# Shaping a nanobody against PilZ

The target was PilZ, a pilus assembly protein from a gammaproteobacterium. Its site combined helix, strand and loop residues, several of them aromatic. All structures and outcomes here are a structural model's predictions and have not been verified by experiment.

Target sequence: MAISVKPGILPYHISDRATLYRSYMPYLKYGGLFVEIDKPYQLGDEIFLLLTLIDEPEKIPIAGEIVWVTPVNAQNNHKAGIGIHFTDNNEFMVTLREKIARYIQEIDASSLTQTM

Starting nanobody: QVQLQESGGGLVQPGGSLRLSCAASGLTDSTPAMGWFRQAPGKEREFVAMILRSVGSTDYADSVKGRFTISRDNGKNTVYLQMDSLKPEDTAVYYCAAGGPPGYSGFDEDHVDSWGQGTQVTVSS

Here is the predicted structure of the unmutated complex.
């Protein structure tokens, strides 16, 4: 995977487990994340996500590719944002997916129902 | 406007197979997912399967996992639901759906932008 000459670094903070649950896409190969953002991205753009995950002390660098875009004013009041497909499967990314899975397993089922 | 046309429903014996098709027109890049829901008599409509149009990743309801397979054609505008090992409890009207964005649980009915008319699947006991 190559990073562009002017890499787009996107800092993003997921502040709680409910937001992580709504954003994480385990069915993508290597995982994926929906990021709520109103910036002009295109399908296939490479992106470098700098993720602050809940209260983890270290930011998590994630290489990804944009696989969908929900524009502002999308039908049915969908949140504007981008779907990011993680493109690396190194040891850090494996550990990240395991950590995400643990956060999600600890979520109160009633809280998930309320936030959906 | 997105329009969805289902076909392939019918009557089948338990253990049999059917293949549903959904032809779509008017899809855009902002419609990342297509999928299937079903509604049995007297029950609420429930998620069955989804496929992401751009990357082909799939997700399934637990009740159909291992028996149903969703796929798409090369144009990404037609999706199929191959239903094997059918059971009487699979009897329902099957609806094609298009929309997004999907989340952790896959394709959420509240995020469906367009529905097909439905096609009846009946599995005789």
């Amino acid at each position: 995977m190559a990073i562009s000459v002017k890499p787009g670094i996107l800092p993003y903070h997921i502040s709680d487990r409910a937001t992580l649950y709504r954003s994480y896409m385990p069915y993508l190969k290597y995982g994926g994340l929906f990021v709520e953002i109103d910036k002009p991205y295109q399908l296939g753009d490479e992106i470098f996500l700098l993720l602050t995950l809940i209260d983890e002390p270290e930011k998590i660098p994630i290489a990804g590719e944009i696989v969908w875009v929900t524009p502002v004013n999308a039908q049915n009041n969908h949140k504007a944002g981008i779907g990011i497909h993680f493109t690396d499967n190194n040891e850090f990314m494996v550990t990240l997916r395991e950590k995400i899975a643990r956060y999600i397993q600890e979520i109160d089922a009633s809280s998930l129902t309320q936030t959906m | 406007q997105v329009q969805l046309q289902e076909s392939g429903g019918g009557l089948v014996q338990p253990g049999g197979s059917l293949r549903l098709s959904c032809a779509a027109s008017g899809l855009t890049d902002s419609t990342p997912a297509m999928g299937w829901f079903r509604q049995a008599p007297g029950k609420e409509r429930e998620f069955v399967a989804m496929i992401l149009r751009s990357v082909g990743s799939t997700d399934y309801a637990d009740s159909v996992k291992g028996r149903f397979t969703i796929s798409r054609d090369n144009g990404k505008n037609t999706v199929y639901l191959q239903m094997d090992s059918l059971k009487p409890e699979d009897t329902a009207v099957y609806y094609c759906a298009a929309g997004g964005p999907p989340g952790y649980s896959g394709f959420d009915e509240d995020h469906v932008d367009s529905w097909g008319q439905g096609t009846q699947v009946t599995v005789s006991s």

Numbering runs sequentially along each chain, without an antibody scheme. Replacements were always in the binder, and each mutant was compared with the baseline, the best design so far.

## The binding loops and the target's strand

The first mutant was S54→A + V55→A + D59→S, all in CDR2. S54 had hydrogen-bonded to the backbone of target V67, V55 had packed against that residue, and D59 had grazed target Y27. With these replacements in place, predicted binding was about the same, and the baseline stayed. The bond and packing at V67 disappeared while S59 settled against Y27, so the losses were probably minor or offset.

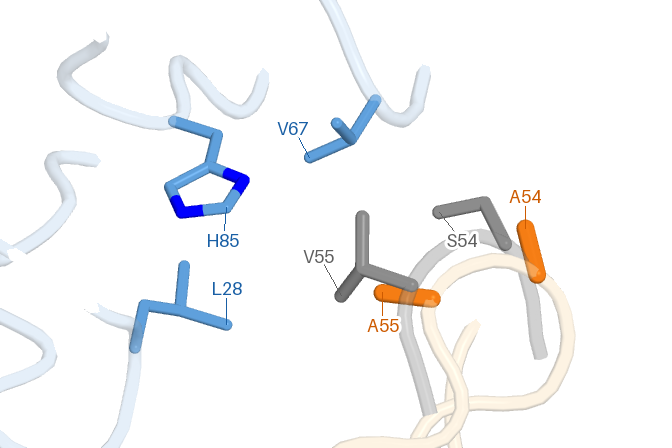
V55→A and S54→A near target L28, V67 and H85, with old side chains gray, new ones orange and target residues blue. The close-ups each come from a single predicted structure, whose polar contacts are dashed; the discussion ignores those that don't recur across predictions.

In D29→Y + M50→Y + P102→S, the old residues had touched target L43, Y27, and both Y27 and W68, respectively. Compared with the baseline, the mutant gave looser predicted binding. The model could not place it reliably, leaving the cause open.

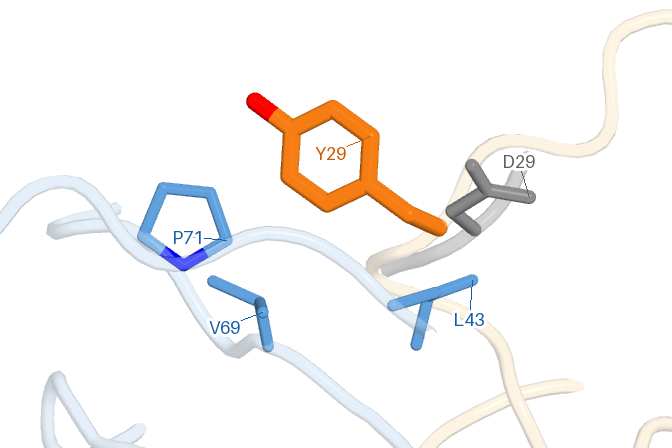
D29→Y beside target L43, V69 and P71.

D29→L + M50→L + Y104→W again altered the contacts with target L43 and Y27. It also replaced a CDR3 tyrosine that had nestled among target Y21, Y24, P26 and I104. The complex was expected to form less readily, and its geometry was uncertain. Tryptophan may have been too large for that pocket.

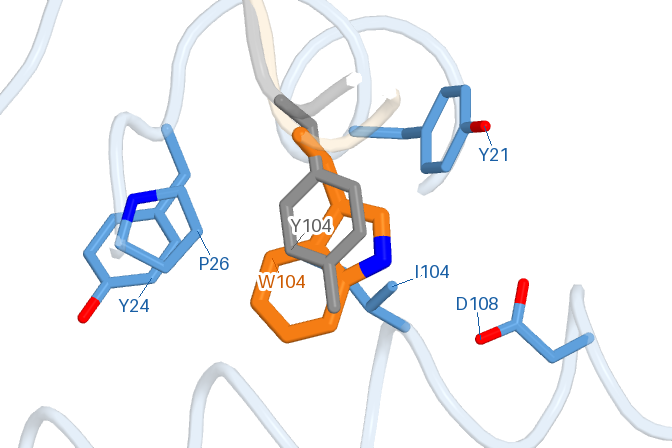
Y104→W among target Y21, Y24, P26 and I104.

D29→Q + P32→R + V112→Y changed two CDR1 residues lying against target L43 and W68, plus a valine without a lasting contact. With these in place, modelled binding was weaker. No dependable pose emerged, though arginine was plausibly a poor substitute for a compact proline against tryptophan.

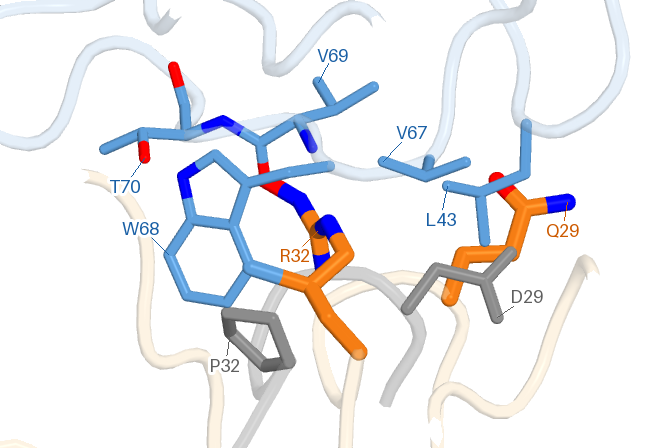
P32→R and D29→Q near target L43, V67 and W68.

S57→R alone replaced a CDR2 serine that had brushed target Y27, L28 and K29. It produced looser predicted binding and no settled arrangement. A long side chain may have crowded this edge, with repulsion from K29 perhaps adding to the cost.

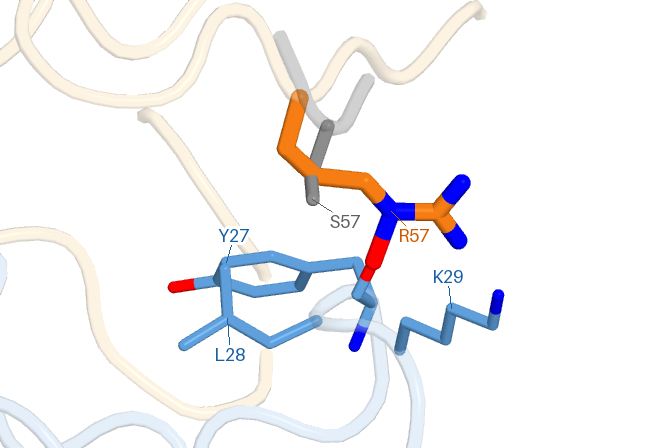
S57→R beside target Y27, L28 and K29.

L52→A + P102→T + D113→N came next. L52 and P102 had both packed against target Y27 and W68, L52 also reaching L28, while D113 had hydrogen-bonded to target N76 and H78. The complex was predicted to form less readily. Its pose was unresolved, but lost nonpolar surface or lost charge could have contributed.

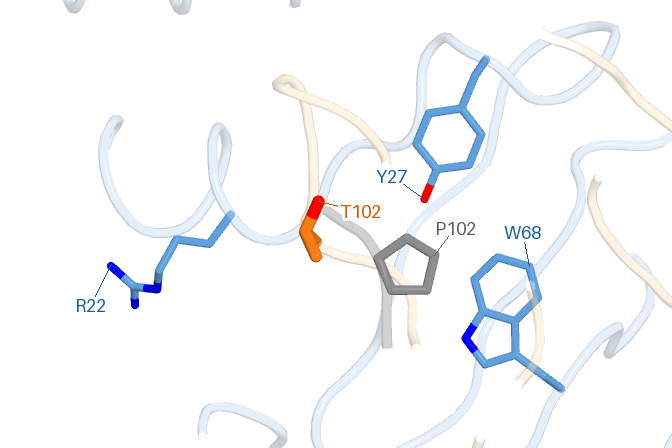
P102→T near target R22, Y27 and W68.

In S30→P + V55→L + D110→V, the original residues had met target P71, V67 and, faintly, H78. With the three in place, computed binding was weaker than for the baseline. Without a trustworthy structure, the contacts offered no explanation.

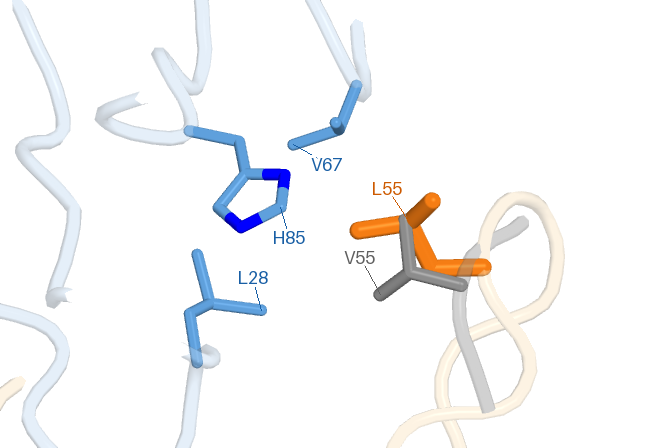
V55→L near target L28, V67 and H85.

## CDR3 and the tyrosine-lined pocket

P102→E + Y104→F + D113→L altered the residues against target Y27 and W68, in the pocket, and beside target N76 and H78. It produced far looser predicted binding, with no reliable placement. Leucine could not supply aspartate's side-chain hydrogen bonds, and glutamate may have been ill suited to the aromatic surface.

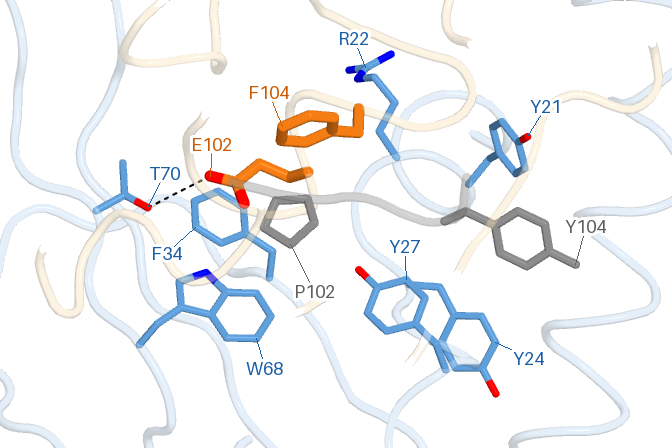
P102→E and Y104→F near target Y21, Y24, Y27 and W68.

S54→L + Y104→M + D113→L replaced the hydrogen-bond partner of target V67, the pocket tyrosine and the aspartate at target N76 and H78. The complex was expected to form less readily. The pose was uncertain, but losing two polar side chains and a flat ring together could have accounted for this.

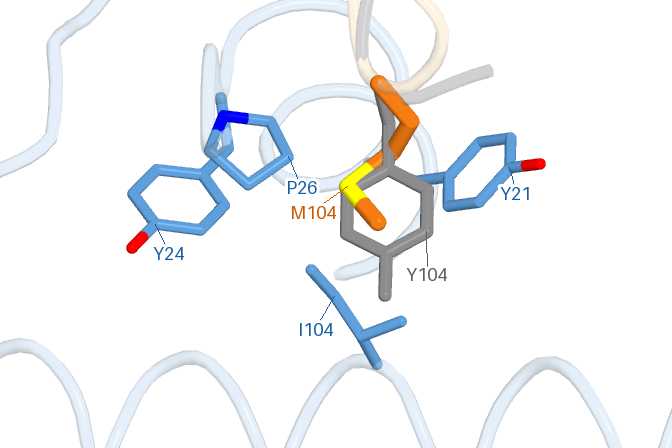
Y104→M among target Y21, Y24, P26 and I104.

S57→Y + D59→E + Y104→R changed two light contacts near target Y27 along with the pocket residue. With these in place, predicted binding was weaker, and the model found no firm pose. Arginine may have fitted poorly in the largely nonpolar pocket, or tyrosine may have crowded position 57.

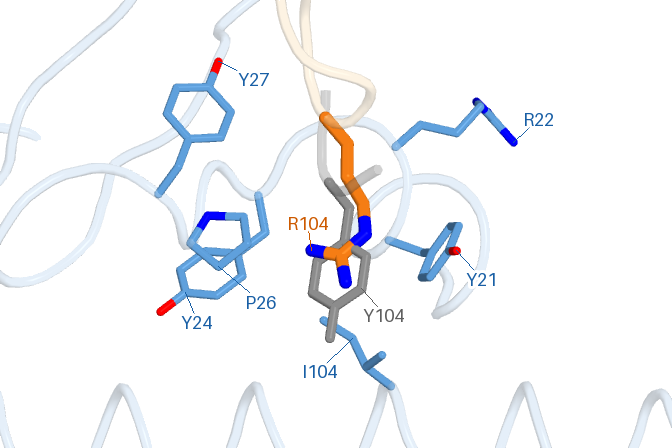
Y104→R near target Y21, Y24, P26 and I104.

In D29→G + S57→I + V112→A, D29 had rested on target L43, S57 had skimmed target Y27, L28 and K29, and V112 had lacked a regular partner. The mutant gave looser modelled binding and an ill-defined complex. Bulk at binder position 57 was again a possible cause, and the starting design remained the baseline.

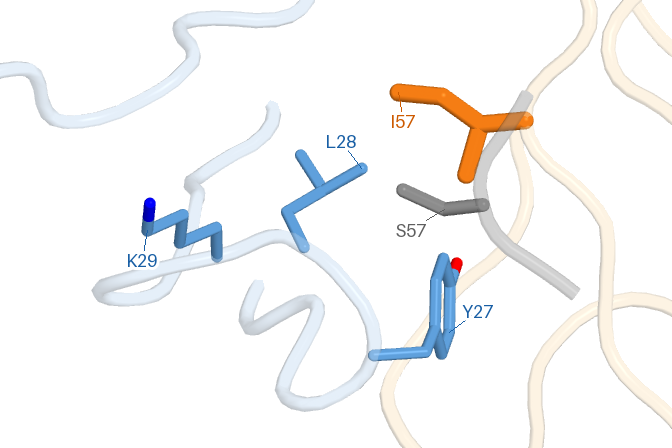
S57→I beside target Y27, L28 and K29.

## CDR3 across the central surface

P102→R alone replaced the proline lying on target Y27 and W68. The complex was predicted to form more readily, and this mutant became the baseline. R102 packed against target F34 and hydrogen-bonded to T70. Binder P101 shifted from F34 to Y27, and binder G103 gained a backbone hydrogen bond with target R22, while binder S105 lost its bond to Y21. The benefit may have come from arginine's reach, from freeing the loop of a proline, or both.

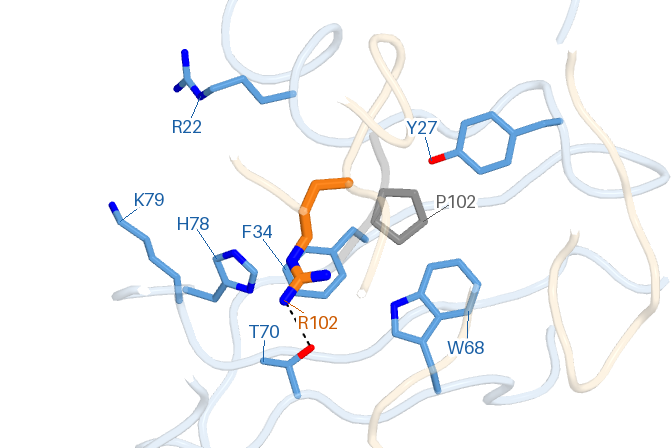
P102→R near target Y27, F34, W68 and T70.

S57→E + G100→H + Y104→F followed. S57 had lightly touched target Y27, L28 and K29, G100 now had no persistent contact, and Y104 filled the pocket, its backbone bonded to target Y21 and Y24. With these in place, predicted binding was weaker, so the baseline stood. Yet E57 packed against L28 and K29, H100 bonded to target H78, and F104 kept the tyrosine's contacts. The contacts therefore did not explain the decline.

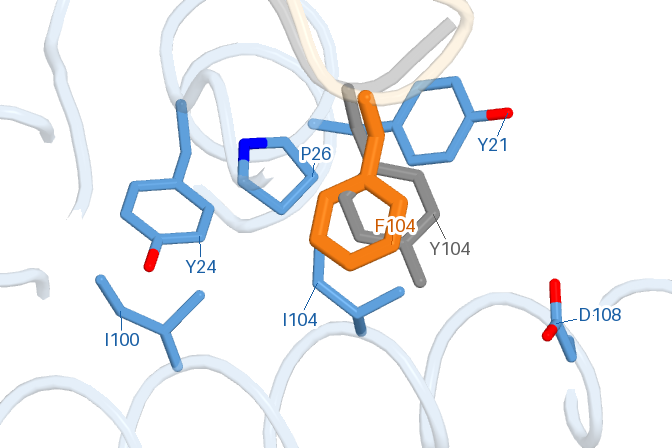
Y104→F among target Y21, Y24, P26 and I104.

In G103→L + Y104→T + D113→S, the glycine's backbone had bonded to target R22 and Y27, the tyrosine had occupied the pocket, and the aspartate had bonded to target N76. The mutant produced far looser predicted binding and could not be placed with confidence. Leucine may have distorted the loop, while threonine was probably too small to fill the pocket.

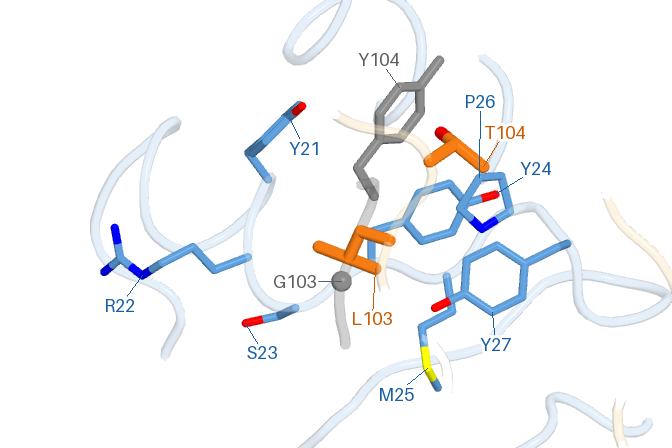
G103→L and Y104→T, laid onto the earlier design's pose, beside target Y21, R22, Y24 and Y27.

G100→H + Y104→F + H111→Y changed the unengaged glycine, the pocket tyrosine and a histidine that had only grazed target H78. The complex was expected to form more readily, and all three were carried forward. H100 packed against target T70 and Y111 against H78. F104 kept both backbone bonds, though not its packing on Y24. Binder L52 gained contact with Y27, while binder D29, P101 and R102 lost their links to L43, Y27 and T70. Because H100 and F104 had also appeared together in a weaker mutant, the difference probably lay in adding Y111, retaining S57, or both.

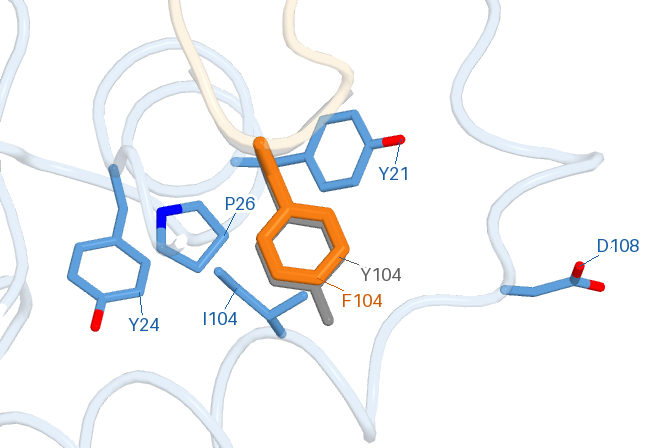
Y104→F near target Y21, Y24, P26 and I104.

## Where the three loops meet

In A33→V + L52→I + R102→G, A33 had made no stable contact, and L52 had packed against target Y27, L28 and W68. R102 had lain on target F34, by now bonding to the backbone of K79. With these in place, predicted binding was stronger, and the mutant became the baseline.

V33 remained out of contact, I52 kept only L28, and G102 merely brushed target Y21 and R22. Binder G103 lost its bond to R22, but binder D29, S30 and S57 gained packing on target L43, P71 and L28. The loops may have settled better as a whole. No single replacement could be credited, although the arginine side chain was evidently dispensable here.

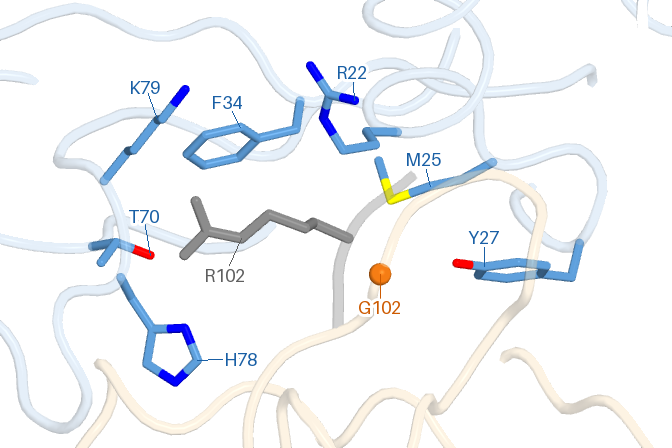
R102→G near target R22, F34 and K79.

P101→T + G103→I + G106→D altered a proline packed against target M25, Y27 and W68, a glycine whose backbone bonded to Y27, and another that skimmed it. Compared with the baseline, this gave far looser predicted binding and no credible pose. Proline and glycine have unusual backbone preferences, so CDR3 may have lost its shape.

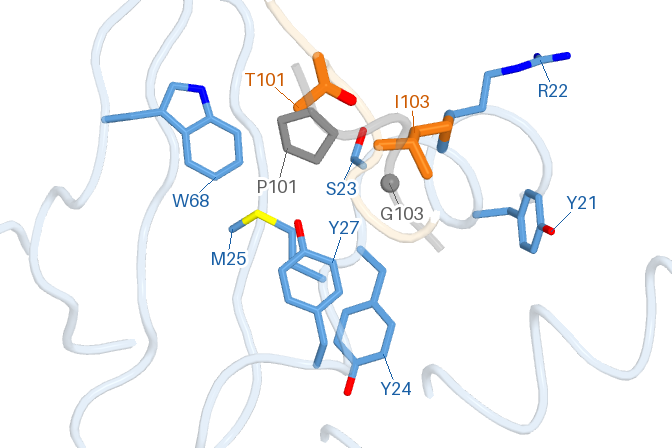
P101→T and G103→I near target M25, Y27 and W68.

In P32→N + M50→F + G106→L, the proline had rested on target W68, the methionine on Y27, and the glycine lightly beside Y27. The complex was predicted to form far less readily, and the baseline was kept. Its geometry was unresolved, but crowding around Y27 and poorer packing on W68 were both plausible.

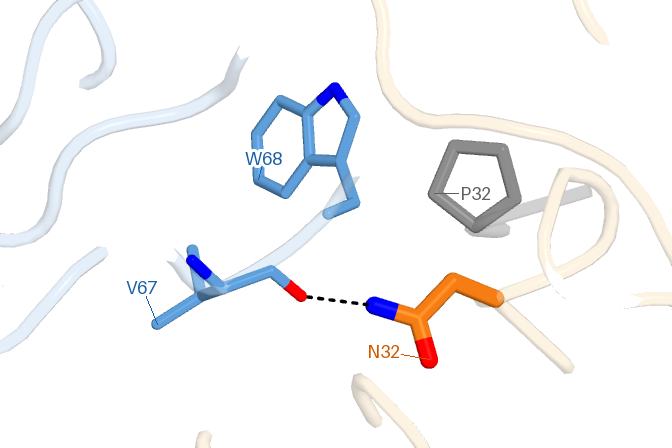
P32→N beside target V67 and W68.

## What the target asks of a binder

The best design differed from the start by A33→V + L52→I + G100→H + P102→G + Y104→F + H111→Y. Its predicted binding was far stronger, and its interface was modelled with confidence.

Final nanobody: QVQLQESGGGLVQPGGSLRLSCAASGLTDSTPVMGWFRQAPGKEREFVAMIIRSVGSTDYADSVKGRFTISRDNGKNTVYLQMDSLKPEDTAVYYCAAGHPGGFSGFDEDYVDSWGQGTQVTVSS

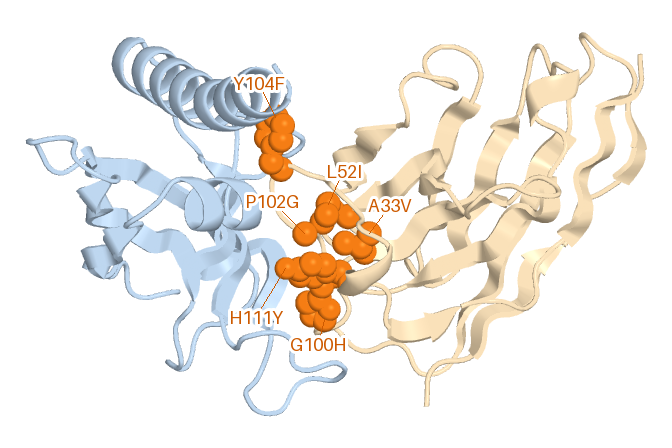
The final complex, with the target pale blue, the binder pale orange and side chains that differ from the start as orange spheres.

The predictions favored an interface carried mainly by CDR3. Binder position 104 suited phenylalanine or tyrosine, with its ring among target Y21, Y24, P26 and I104 and its backbone bonded to the two tyrosines. Nonpolar binder residues P32, M50, I52 and P101 covered target M25, Y27, L28 and W68. Around target T70, Q75, N76 and H78, the best design combined ring packing from H100 and Y111 with hydrogen bonds from H100 and D113. Binder position 102 accepted arginine or glycine, and the CDR2 contacts with target V67 appeared negotiable.

The predictions argued against arginine at binder position 57, and every other enlargement there also came in a weaker mutant. More tentatively, since these replacements were only tried in combinations, they favored keeping D29, P32, M50, P101 and D113, leaving G103 and G106 small, and avoiding tryptophan or nonaromatic side chains at binder position 104.